Client: What is the target, and where is its site?

Consultant: It is a response regulatory domain-containing protein from the Patescibacteria group, possibly just one domain. The site is a largely helical surface with an adjoining loop. Every structure and every effect on binding here comes from computation rather than experiment.

Client: The target's sequence is: MEGEKTKILIIDDDNFLLDMYALKFSQNNFEVYTALSGIQAIKKLQGGLNPNIILMDVIMPEMDGFEMLEKMNTNQLSPNSIKIILSNKSQQEDIDRGNALGVAGYIVKANSTPMEVINQVTSILTKKVNPDAKSGSRPESVGIKK

The starting binder, 70 residues long, is: SNLSAEERARALRARLSRNVFYLRFALEEGNPKLFDLLRRMIYEGVDPAKYPDIYRTVAAEVQKLVDLAQ

Computed backbone of the complex, before any changes:
Amino acid sequence: MEGEKTKILIIDDDNFLLDMYALKFSQNNFEVYTALSGIQAIKKLQGGLNPNIILMDVIMPEMDGFEMLEKMNTNQLSPNSIKIILSNKSQQEDIDRGNALGVAGYIVKANSTPMEVINQVTSILTKKVNPDAKSGSRPESVGIKK
Amino acid sequence: SNLSAEERARALRARLSRNVFYLRFALEEGNPKLFDLLRRMIYEGVDPAKYPDIYRTVAAEVQKLVDLAQ
Repeated sequence: MEGEKTKILIIDDDNFLLDMYALKFSQNNFEVYTALSGIQAIKKLQGGLNPNIILMDVIMPEMDGFEMLEKMNTNQLSPNSIKIILSNKSQQEDIDRGNALGVAGYIVKANSTPMEVINQVTSILTKKVNPDAKSGSRPESVGIKK
Repeated sequence: SNLSAEERARALRARLSRNVFYLRFALEEGNPKLFDLLRRMIYEGVDPAKYPDIYRTVAAEVQKLVDLAQ
């Protein structure tokens, strides 16, 4: 019996990257939704979109990814979604801030091909859904604890 | 933003270089759907009249990838 596809919301203000990742995830059996900004993403979530995974850039105009996460936490918006940062912003303090806001992973774009991003997202999902699954250790700088 | 003309050109070169990297990745993966999407989008927001040397350089690289894809 075929299960429902995993729903992913991808948030990035760069149209080229957004459409690239959207197609790549769609080819890997995800049901893909996109947003070009944190504000647009919040509107979609308030309108009833209930993704399993939210993959978000940090650097975005008007509302950055950290501000978006803070607003979501305060307002209990999409509380069951797995939040993952995909960003070039890679200082340890940025990674620590994401972890403090409850992200399940922090993926540095510059270090990852599109397929590597999908593999990391899938690994994080597997750990959250099946905590006993073997997943190999990932460095703290590119991954989040289970 | 109020970037200088030189700063804008440098940022555009970096962005297009990144986009060519992903186009090459799609070719090497053997993913024609992704290749075609990225090829069509690679110049989004580029005015060839403003940046003719940058456009020409990137177009030559893109053409090499198109030729390899055939």

Each design alters the incumbent, the best binder so far. Take histidine in place of the binder's Arg15, which grazes the target's Asp14, and phenylalanine in place of Leu38, which rests on the target's Phe16 and Met20. Would binding suffer?

Consultant: Yes, predicted binding would suffer badly. No reliable pose emerges. A rigid ring may crowd the space that leucine fills, but either replacement could be responsible.

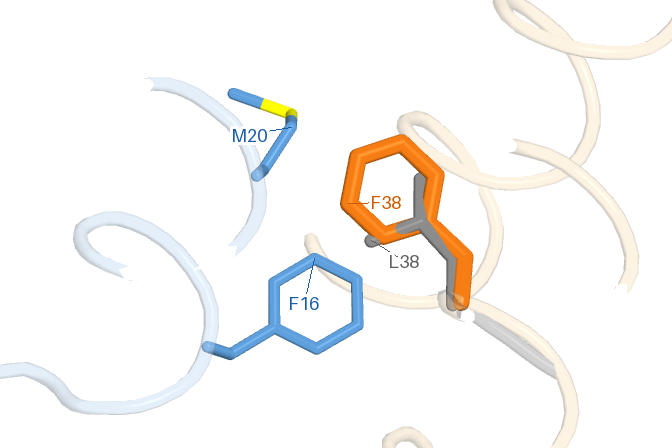
Phenylalanine in place of Leu38, overlaid on the incumbent's pose near target Phe16 and Met20, with the old side chain gray, the new orange and target residues blue. Dashes in these pictures mark polar contacts in a single prediction; a bond that most other predictions lack is treated as absent in the text.

Client: Describe the change in predicted affinity with methionine in place of Leu3, a binder loop residue without steady target contact.

Consultant: Predicted affinity falls sharply, and the binder's placement becomes uncertain. The contacts don't explain why.

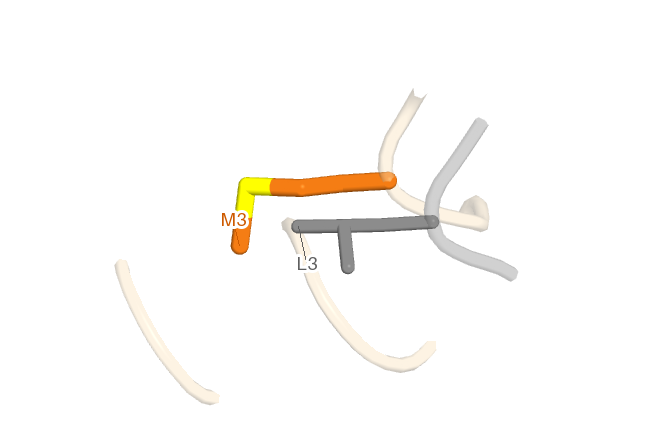
Methionine in place of Leu3, overlaid on the incumbent's pose, with no target residue nearby.

Client: Asn19, in the binder's first helix, touches the target's Phe16; Met41, in the second, touches Asn15, Phe16 and Asp19. Does histidine in place of Asn19, with phenylalanine in place of Met41, impair binding?

Consultant: Yes, severely, in the prediction, which finds no dependable pose. Two new rings may be too much around the target's Phe16, though their effects can't be separated.

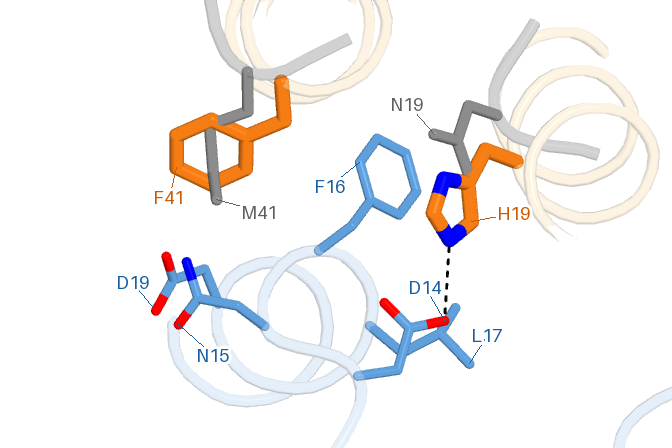
Phenylalanine in place of Met41 and histidine in place of Asn19, near target Asn15, Phe16 and Asp19.

Client: Would binding suffer with glutamine in place of that Asn19, and aspartate in place of Asn31, a loop residue hydrogen-bonded to the target's Gln27?

Consultant: No, predicted binding would improve, making this the incumbent. Gln19 still touches Phe16, while Asp31 keeps the hydrogen bond and adds a salt bridge to the target's Lys24. The binder's Glu29 gains contacts with Thr113 and Met115, although its Arg18 loses Asp14 and Leu17, and its Tyr22 loses Pro114. The new charge pair plausibly helps, but neither replacement earns sole credit.

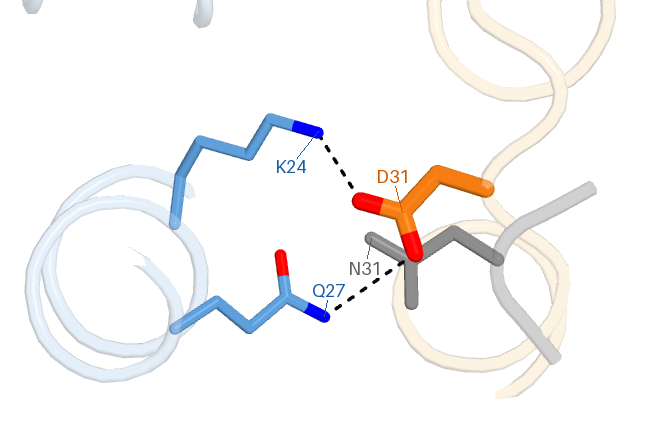
Aspartate in place of Asn31, beside target Lys24 and Gln27.

Client: What happens to predicted affinity with histidine in place of that Asp31, and tyrosine in place of Leu34, which lies against the target's Met20 and Leu23?

Consultant: It drops steeply, leaving no trustworthy pose. Histidine removes the negative charge facing the target's Lys24, and tyrosine may overfill leucine's space; either could matter.

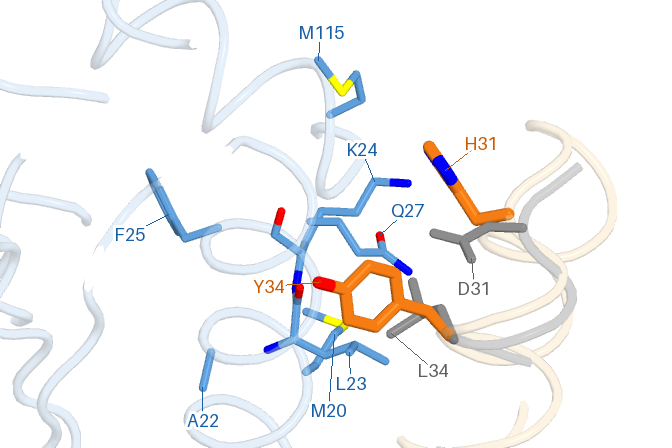
Tyrosine in place of Leu34 and histidine in place of Asp31, overlaid on the incumbent's pose near target Met20, Leu23, Lys24 and Gln27.

Client: Does methionine in place of Leu34, on that same nonpolar patch, impair binding?

Consultant: Yes, predicted binding weakens. Met34 keeps the target's Met20 and Leu23 and reaches Lys24, but the binder's Glu29 loses Thr113 and Met115. Leucine's compact, branched shape may seat the binder better.

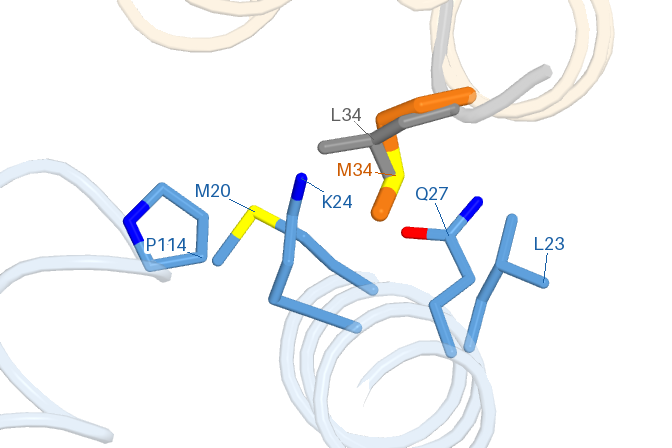
Methionine in place of Leu34, near target Met20, Leu23 and Lys24.

Client: The binder's Glu29, in the first helix, forms a salt bridge with the target's Lys24, hydrogen-bonds to Thr113 and the Met115 backbone, and leans on Met115. Would binding suffer with tyrosine in place of Glu29?

Consultant: Yes, greatly, according to the prediction, and no convincing pose remains. Tyrosine cannot supply the charge that pairs with lysine, a likely reason.

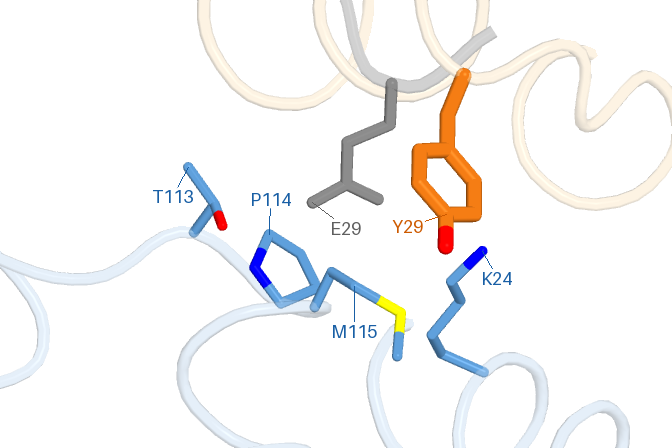
Tyrosine in place of Glu29, near target Lys24, Thr113 and Met115.

Client: Describe the change in predicted affinity with arginine in place of Met41, which now contacts the target's Phe16 and Asp19.

Consultant: Predicted affinity holds about steady, so the incumbent stays. Arg41 keeps Phe16 and forms a salt bridge with Asp19. The binder's Tyr22 and Phe25 pick up Pro114 and Met115 respectively, but Glu29 loses its salt bridge and hydrogen bonds. Gains and losses seem to cancel.

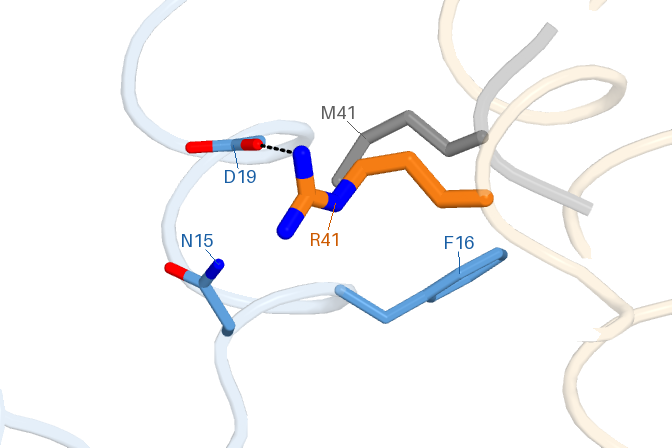
Arginine in place of Met41, near target Asn15, Phe16 and Asp19.

Client: Does glutamate in place of Asp31, the partner of the target's Lys24 and Gln27, impair binding?

Consultant: Yes, predicted binding is heavily impaired, with no settled pose. The charge is unchanged, so reach probably matters: an extra carbon may put the acidic group out of position.

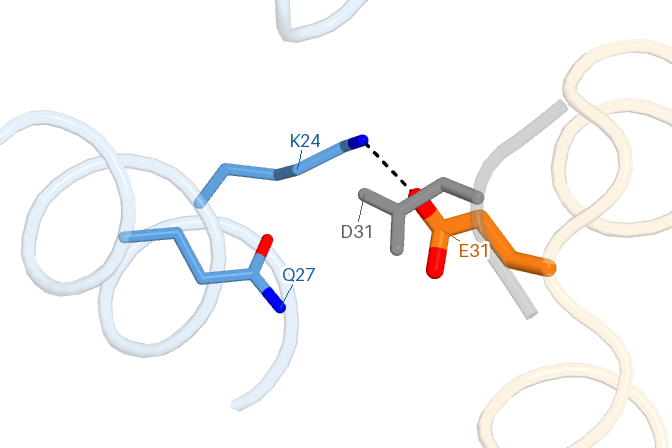
Glutamate in place of Asp31, beside target Lys24 and Gln27.

Client: With methionine in place of Glu29, which links the target's Lys24 to Thr113 and Met115, would binding suffer?

Consultant: Yes, it is predicted to suffer badly, and the pose is unresolved. Methionine is flexible and roughly glutamate's size, which suggests that the missing acidic group matters more than bulk.

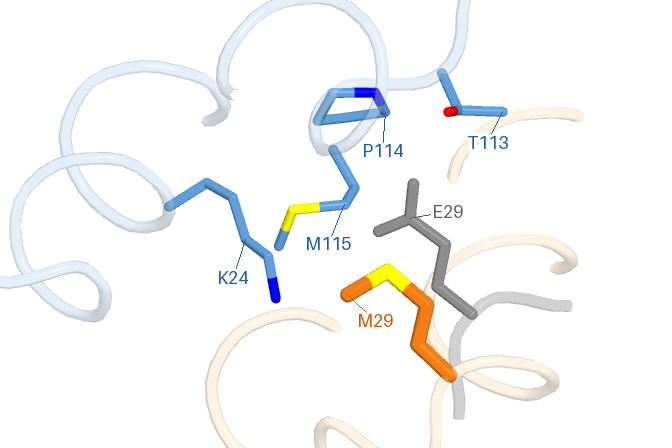
Methionine in place of Glu29, near target Lys24, Thr113 and Met115.

Client: How does predicted affinity change with glutamine in place of Glu61, in the binder's third helix, which has no steady target contact?

Consultant: It rises, and this design becomes the incumbent. Gln61 has no steady contact either. A negative charge is gone, but the interface offers no explanation.

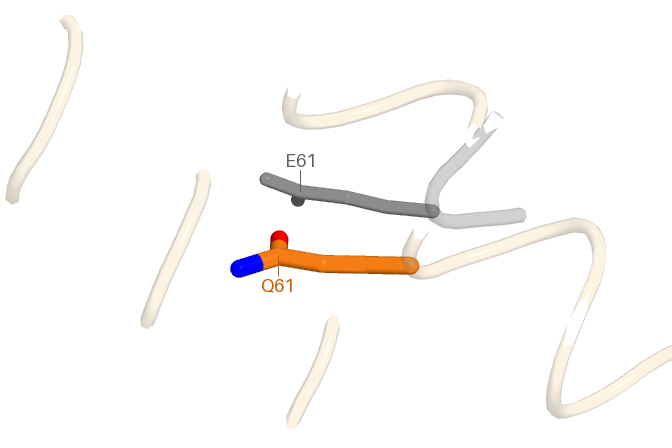
Glutamine in place of Glu61, with no target residue nearby.

Client: The binder's Leu34 covers the target's Met20 and Leu23, and Leu37 also meets Leu23. Does glutamine in place of both leucines impair binding?

Consultant: Yes, the predicted loss is large, and no credible pose is found. Polar amides probably make poor cover for this oily patch, though each replacement's share is unknown.

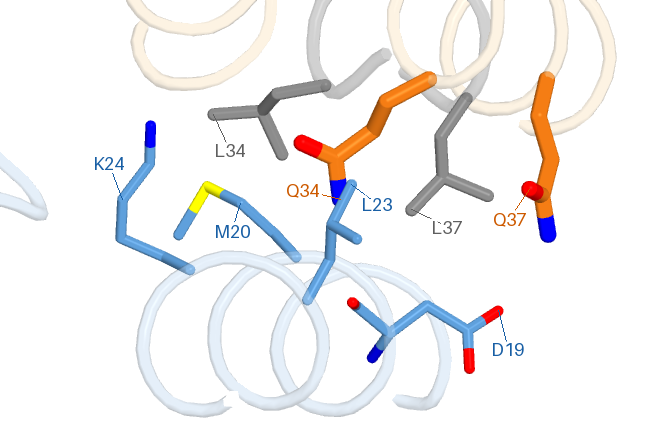
Glutamines in place of Leu34 and Leu37, near target Asp19, Met20, Leu23 and Lys24.

Client: Would binding suffer with valine in place of Asp31, still paired with the target's Lys24 and Gln27?

Consultant: Yes, modelled binding would deteriorate sharply, without a reliable pose. Valine's side chain can form neither a salt bridge nor a hydrogen bond. Together with the glutamate result, this suggests that the position wants a short, polar group.

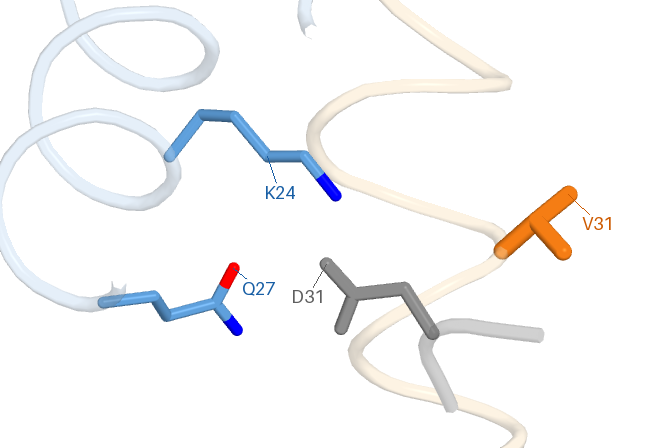
Valine in place of Asp31, overlaid on the incumbent's pose beside target Lys24 and Gln27.

Client: Describe the change in predicted affinity with asparagine in place of Phe25, which lies in the first helix against the target's Thr113 and Pro114.

Consultant: Predicted affinity rises, giving a new incumbent. Asn25 touches only Thr113, and the binder's Phe21 now reaches Asn111, while Glu29 gives up its hydrogen bond to the Met115 backbone. A smaller, polar residue may let the helix settle better against the target's polar loop.

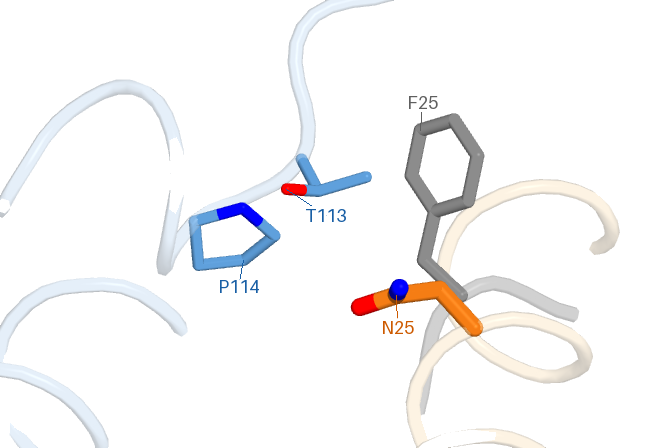
Asparagine in place of Phe25, near target Thr113 and Pro114.

Client: The binder's Gln19 touches the target's Phe16, and Tyr22 spans Phe16, Leu17, Met20 and Pro114. Does leucine in place of Gln19, with isoleucine in place of Tyr22, impair binding?

Consultant: Yes, drastically, by the prediction, and no clear pose survives. Isoleucine probably cannot cover what tyrosine's broad ring does, but the leucine may contribute too.

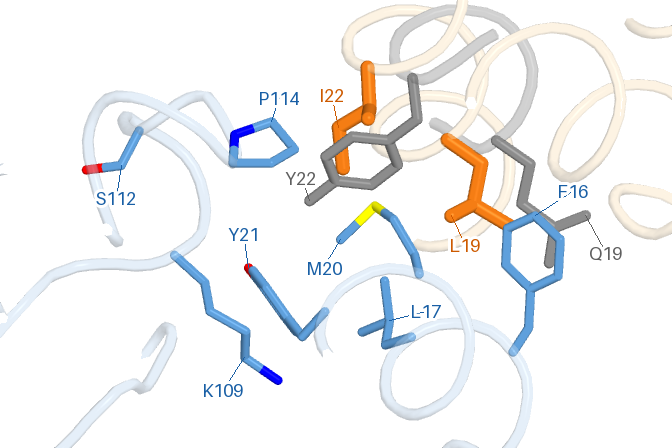
Isoleucine in place of Tyr22 and leucine in place of Gln19, near target Phe16, Leu17, Met20 and Pro114.

Client: Would binding suffer with tryptophan in place of Gln19, next to the target's Phe16?

Consultant: Yes, the expected loss is large. Trp19 contacts Phe16 and Leu17, but the binder's Tyr22 loses both, and its Leu38 loses Phe16. The big ring appears to gain its contacts at its neighbors' expense.

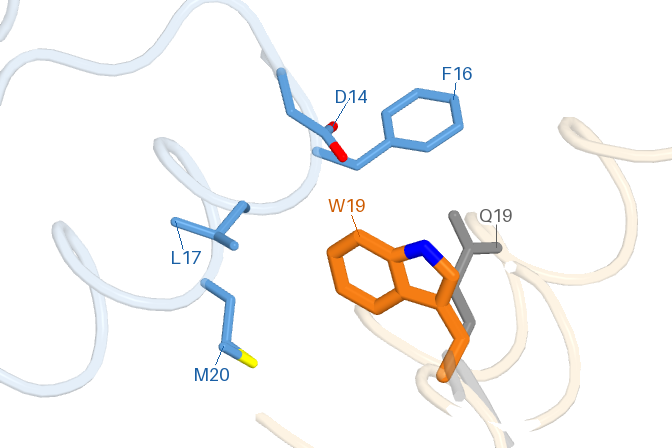
Tryptophan in place of Gln19, near target Phe16, Leu17 and Met20.

Client: What becomes of predicted affinity with leucine in place of Glu29, which currently pairs with the target's Lys24 and rests on Met115?

Consultant: It falls. Leu29 merely brushes Met115, the salt bridge is gone, and the binder's Phe21 loses Asn111. As with tyrosine and methionine, the missing charge is the likely cause.

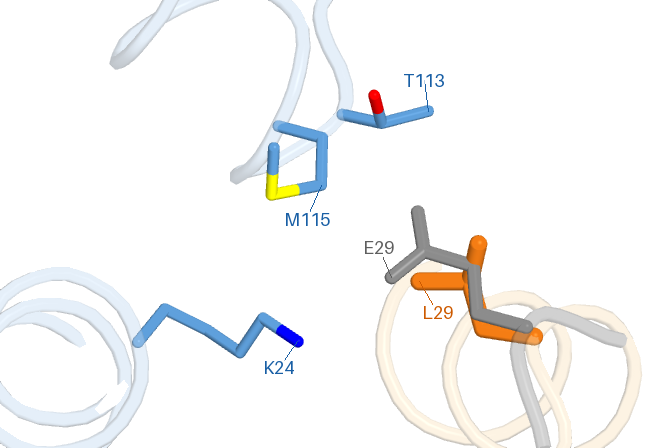
Leucine in place of Glu29, near target Lys24, Thr113 and Met115.

Client: Which design is best overall?

Consultant: The one carrying Gln19, Asn25, Asp31 and Gln61. It is predicted to bind far better than the starting binder, with a confidently modelled interface.

Its sequence is: SNLSAEERARALRARLSRQVFYLRNALEEGDPKLFDLLRRMIYEGVDPAKYPDIYRTVAAQVQKLVDLAQ

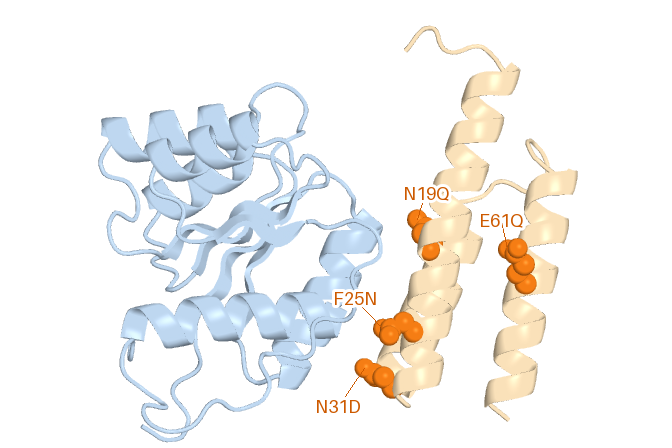
The final complex, with the target pale blue, the binder pale orange and side chains that differ from the start as orange spheres.

Client: What does this target want from a binder?

Consultant: The predictions favor nonpolar cover for the target's Phe16, Leu17, Met20 and Leu23, supplied by the binder's Tyr22, Leu34, Leu37, Leu38, Met41 and Ile42. Leucine beats methionine at 34, whereas arginine is tolerated at 41. Evidence for 22, 37 and 38 comes only from paired replacements, and 42 is untested.

They also favor acidic groups facing the target's Lys24: glutamate at binder position 29 and the shorter aspartate at 31, which also hydrogen-bonds to Gln27. Small, polar asparagine suits 25, beside the target's Thr113, and glutamine fits at 19. Glutamine is also favored at 61, for reasons the contacts don't reveal.

They argue against removing either acid, lengthening the one at 31, making the leucines at 34 and 37 both polar, or crowding the target's Phe16 with extra rings.